# Reworking a minibinder against a metallo-beta-lactamase domain protein

The target was a bacterial metallo-beta-lactamase domain-containing protein, and the starting design was a 90-residue minibinder. All structures and binding effects here were computed, and would need experiments to confirm them.

Target sequence: MIQYSDEQVTVFQSALFQTTSTVIQLDESIIIIDPNWLPHEIDEIREHVNGVRGGRDCYLIFTHGDYDHIIGYKAFPDAKTIGSAGLRDHPDKERKLKLIRDFDASYYITRNYPIEFPVLDIVIEEDGQQLALGSTTLTFYKAPGHTADGLFTVIDSVGVCVFAAGDYLSDFELPFIYHSAWDYEGTIRQAARILKEHPVTLLIPGHGQHTTSQSEMDRRVEIARSYLERLRQAVVDGDDMALDQLQEEHGFVSEFTAECHKENVRIIQNEFQAEGSHQS

Starting design: SDKELIKQLLERLIKAAEKDKNNEEARKILELLIELQENATSKEEVEEIIEEIRELLKNNNFDEPFVEKVVTIIFLILQLFGGMPFFFPF

The binder laid its fourth helix across the target. Its Glu68 hydrogen-bonded to target His40, while Val71, Thr72, Phe75 and Leu76 covered a patch formed by target Ala15, Leu16, Leu38, Phe103 and Tyr107. From helix 3, Arg54, Leu57 and Lys58 met the target stretch from Ser106 to Tyr108. The binder's phenylalanine-rich tail reached target residues including Phe17, Trp37 and Phe256. Each step made replacements in the best design so far, called the template.

Step 1. The F75I variant was predicted to leave the binder far less able to bind the target. Binder Phe75 had rested against target Leu16 and Phe103, and with isoleucine no reliable pose emerged. The shorter, branched side chain probably could not fill the ring's space.

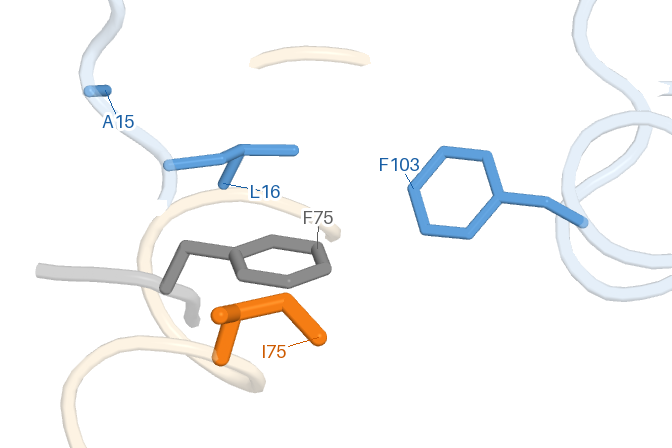
F75I near target Ala15, Leu16 and Phe103, with the old side chain gray, the new one orange and target residues blue. Throughout, dashed lines are the polar contacts of just the one model drawn; the text follows the consensus of the predictions, so the two can differ.

Step 2. The modelled interaction between the target and the L5R variant benefited. Leu5, in binder helix 1, had made no lasting contact, whereas arginine lay against target Met1. Its longer reach may have extended the edge of the interface. This variant became the template.

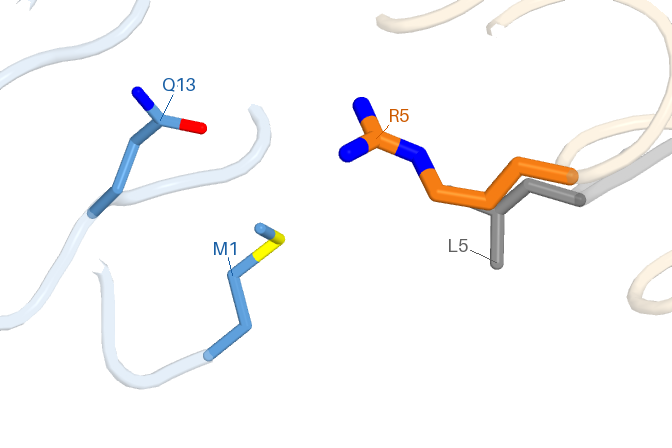
L5R beside target Met1 and Gln13.

Step 3. L56V/V67I/M84D appeared to leave predicted affinity higher. Position 56 in helix 3 stayed off the interface, and position 67 in helix 4 still only grazed it. In the tail, Met84 had touched target Phe17, while Asp84 met target Phe176 and hydrogen-bonded to Tyr178, despite the like charge of target Glu173 nearby. Binder Lys43 also gained contacts with target Glu255 and Phe256, as binder Phe86 left the latter. The new hydrogen bond may have helped, but no replacement was tested alone. All three were carried forward.

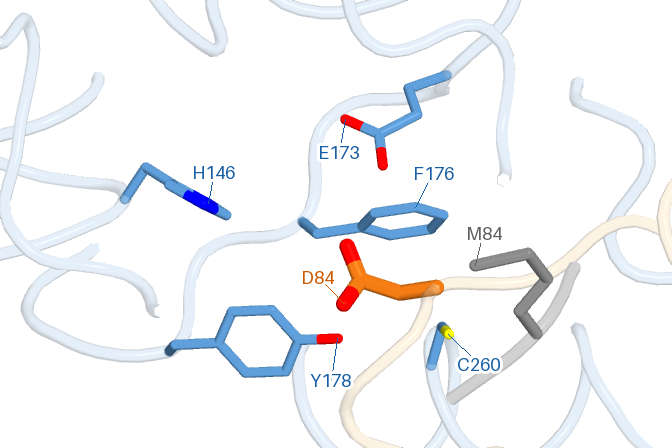
M84D near target Glu173, Phe176 and Tyr178, with the old binder laid onto the new pose.

Step 4. In the modelled complex, the F75M variant was predicted to bind far less favorably than the template. Methionine still reached target Leu16, Phe103 and Tyr107 but lost Phe17. The binder shifted, and its Lys43 contacts disappeared. With isoleucine also faring badly, this aromatic patch seemed to need a broad ring as well as hydrophobicity.

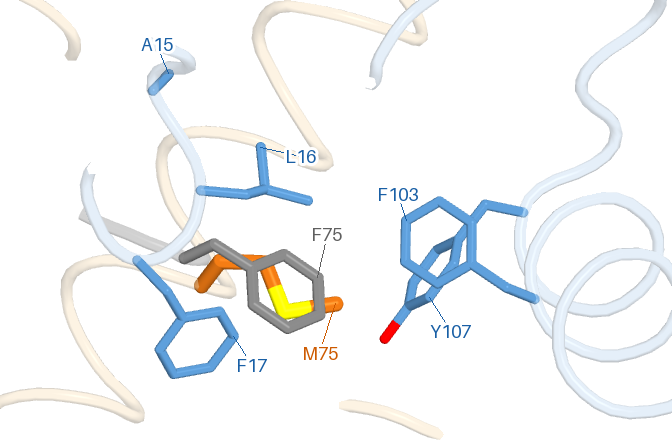
F75M among target Leu16, Phe17, Phe103 and Tyr107.

Step 5. Variant K58R/F81L/G82S was predicted to behave as a severely compromised binder. In the template, Lys58 had leaned on target Tyr108, Phe81 had engaged target Ser254 and Phe256, and Gly82 had brushed target Phe256 and Thr257. The variant could not be placed with confidence, so the responsible replacement remained unknown.

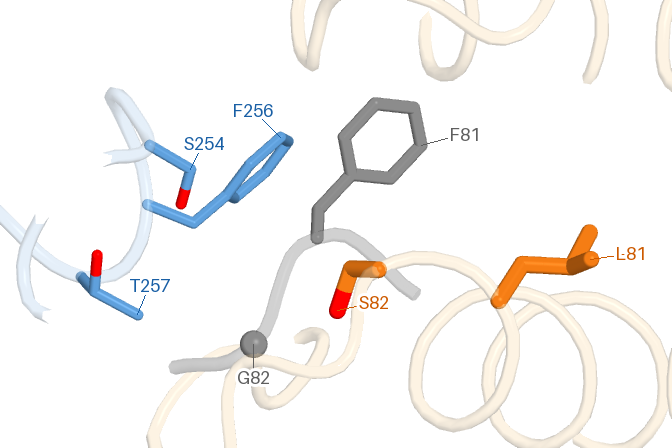
F81L/G82S near target Ser254, Phe256 and Thr257, with the variant laid onto the earlier pose.

Step 6. The binder bearing G82F was predicted to underperform the template. The loop glycine had skimmed target Phe256 and Thr257, while phenylalanine only grazed target Ser254. The pose moved, adding tail contacts but losing those of binder Lys43. Glycine's small size or flexibility may have suited this exit from helix 4.

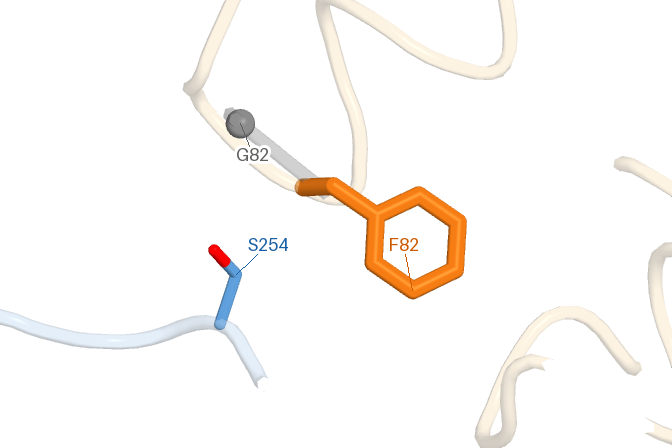
G82F beside target Ser254, with the old binder laid onto the new pose.

Step 7. The E68K variant was expected to be much less able to bind. Binder Glu68 had sat against target Pro39 and hydrogen-bonded to both the backbone and side chain of His40. Lysine gave no dependable pose, plausibly because it reversed the charge and could not accept hydrogen bonds as a carboxylate does.

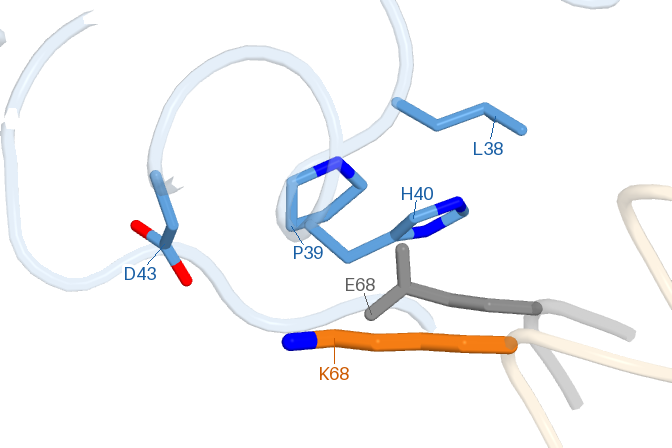
E68K near target Leu38, Pro39, His40 and Asp43.

Step 8. The computed interaction with the T72V variant suffered. Thr72 in helix 4 had touched target Ala15, and valine added target Leu16, but the binder shifted and lost its Lys43 contacts. Trading a hydroxyl for a methyl may have gained local packing at the expense of overall fit.

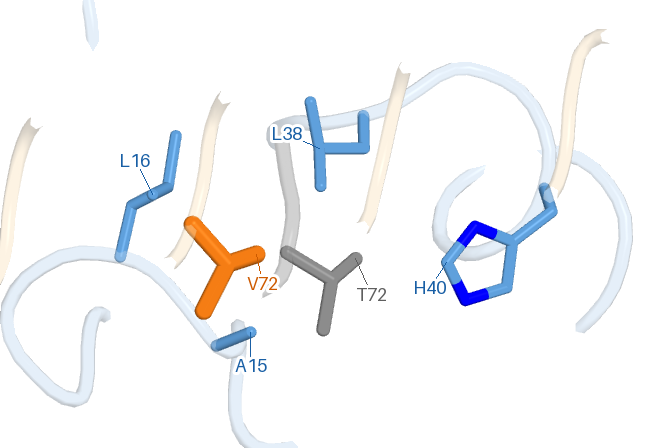
T72V among target Ala15, Leu16, Leu38 and His40.

Step 9. L57F appeared to leave modelled affinity lower. Leu57 in helix 3 had met target Tyr108, and the larger ring reached Tyr107 too. Elsewhere, packing was lost between binder Lys43 and target Phe256, and between binder Asp84 and target Tyr178. Those distant losses may have outweighed the aromatic gain.

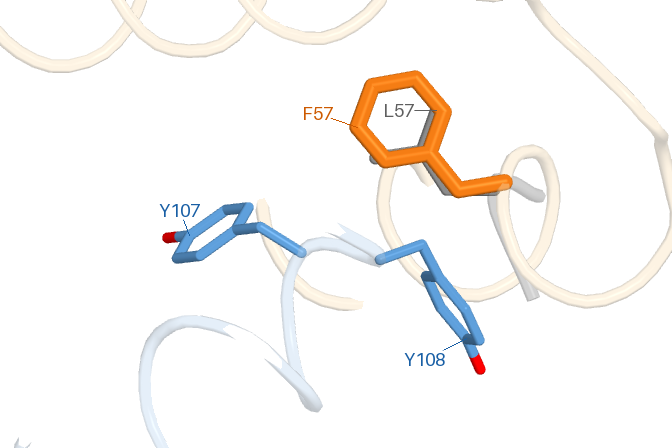
L57F beside target Tyr107 and Tyr108.

Step 10. In complex with the target, the R54L variant was predicted to bind less favorably than the template. Leucine in helix 3 kept the backbone hydrogen bond to target Tyr108 and lay against Tyr107 and Tyr108, but gave up arginine's contact with target Ser106. The pose changed, parting binder Lys43 from target Glu255 and binder Val46 from target Phe256. Arginine's length may have helped seat the helix.

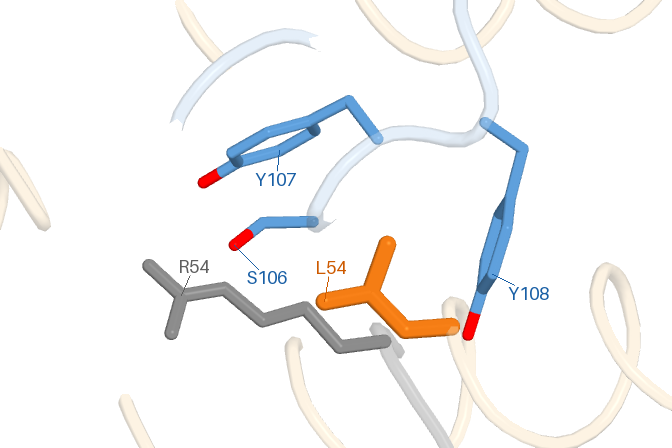
R54L beside target Ser106, Tyr107 and Tyr108.

Step 11. Variant F86D behaved as a weaker binder in the predictions. The tail's Phe86 had rested on target Tyr178, whereas aspartate scarcely reached target Tyr67. The hydrogen bond from binder Glu64 to target Thr110 also vanished. A small, charged group was probably a poor substitute for contact between rings.

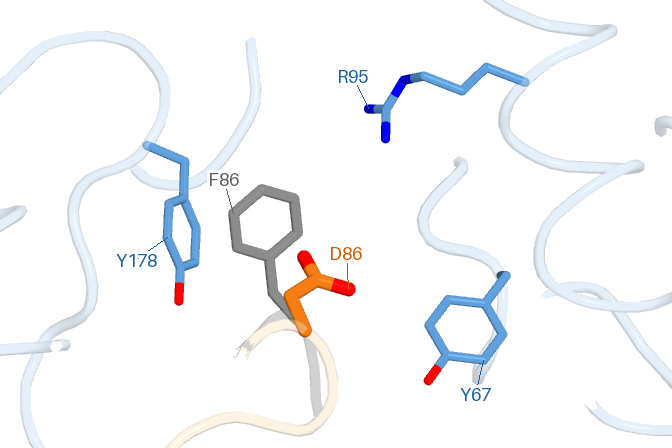
F86D near target Tyr67, Arg95 and Tyr178.

Step 12. The binder bearing L57Q/E64I/F81L was computed to underperform the template by a wide margin. Gln57 still met target Tyr108, and Leu81 preserved the contacts with target Ser254 and Phe256, but Ile64 lost the hydrogen bond to target Thr110. Binder Leu76 left target Ala15, and binder Phe86 moved from target Tyr178 to Asp66 and Tyr67. The missing bond may have contributed, though the replacements' effects could not be separated.

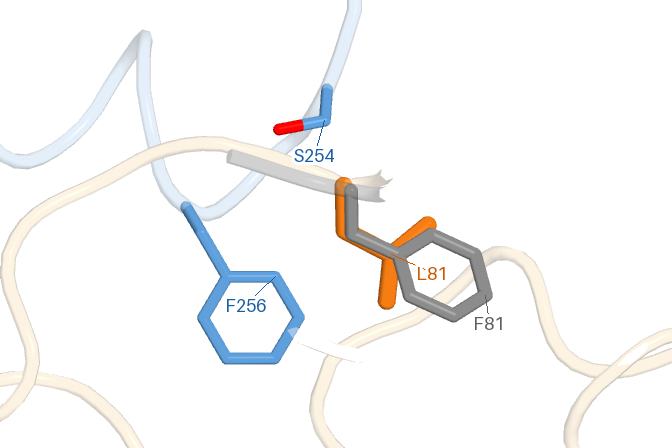
F81L beside target Ser254 and Phe256.

Step 13. The Q79Y/G83I/D84Y variant was predicted to be far less able to bind. Binder Gln79 had nestled against target Phe17 and Phe172, Gly83 had made only glancing contacts, and Asp84 had bonded to target Tyr178. No trustworthy pose remained. Three larger side chains may together have crowded the end of helix 4 and the following loop.

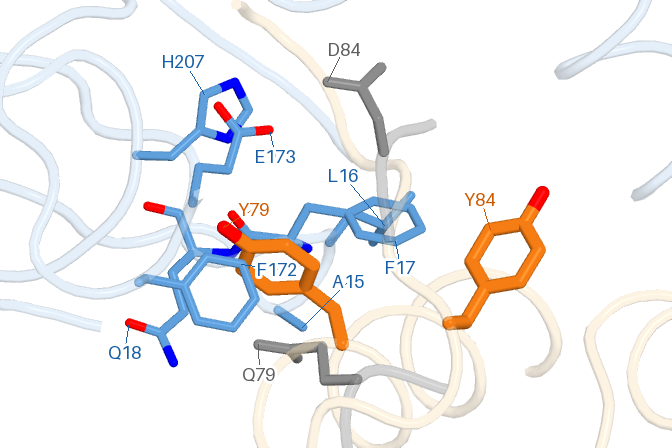
Q79Y/D84Y near target Phe17, Phe172 and Glu173, with the variant laid onto the earlier pose.

Step 14. The modelled interaction with the S42L/F81M/P85Y variant suffered greatly. Binder Ser42, in a loop, had brushed target Glu255, Phe81 had met target Ser254 and Phe256, and Pro85 had sat against target Phe17 and Trp37. The variant found no convincing pose. Losing proline's rigidity was one possible cause, but the contacts could not settle it.

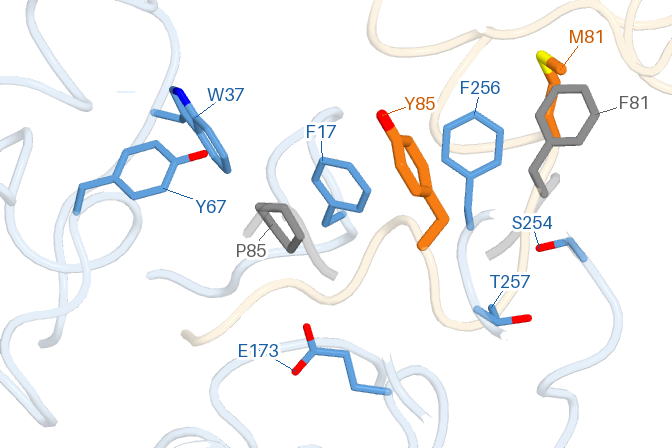
F81M/P85Y near target Phe17, Trp37, Ser254 and Phe256, with the variant laid onto the earlier pose.

The best design was the one from step 3, carrying L5R/L56V/V67I/M84D. It had a confidently modelled interface and was predicted to bind far better than the start.

Final design: SDKERIKQLLERLIKAAEKDKNNEEARKILELLIELQENATSKEEVEEIIEEIREVLKNNNFDEPFIEKVVTIIFLILQLFGGDPFFFPF

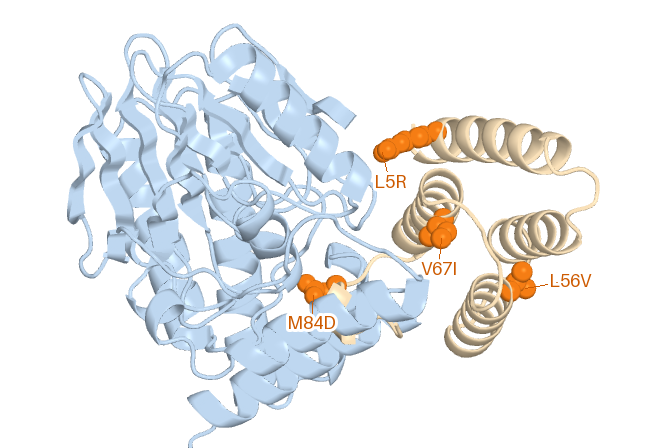
The final complex, with the target pale blue, the binder pale orange and side chains that differ from the start as orange spheres.

For this target, the predictions favored an aromatic ring at binder position 75, against target Leu16, Phe17, Phe103 and Tyr107, and a carboxylate at 68, facing target His40. They preferred binder Arg54 and Leu57 along target Ser106 to Tyr108, threonine at 72, arginine at 5, glycine at 82 and a ring at 86 beside target Tyr178. Binder Asp84 bonded to that same tyrosine, though it was favored only as part of a group. The changes to avoid were removing the rings at 75 or 86, reversing the charge at 68 and adding bulk at 82. Extra local packing did not pay when it loosened the contacts of binder Lys43 with target Glu255 or Phe256.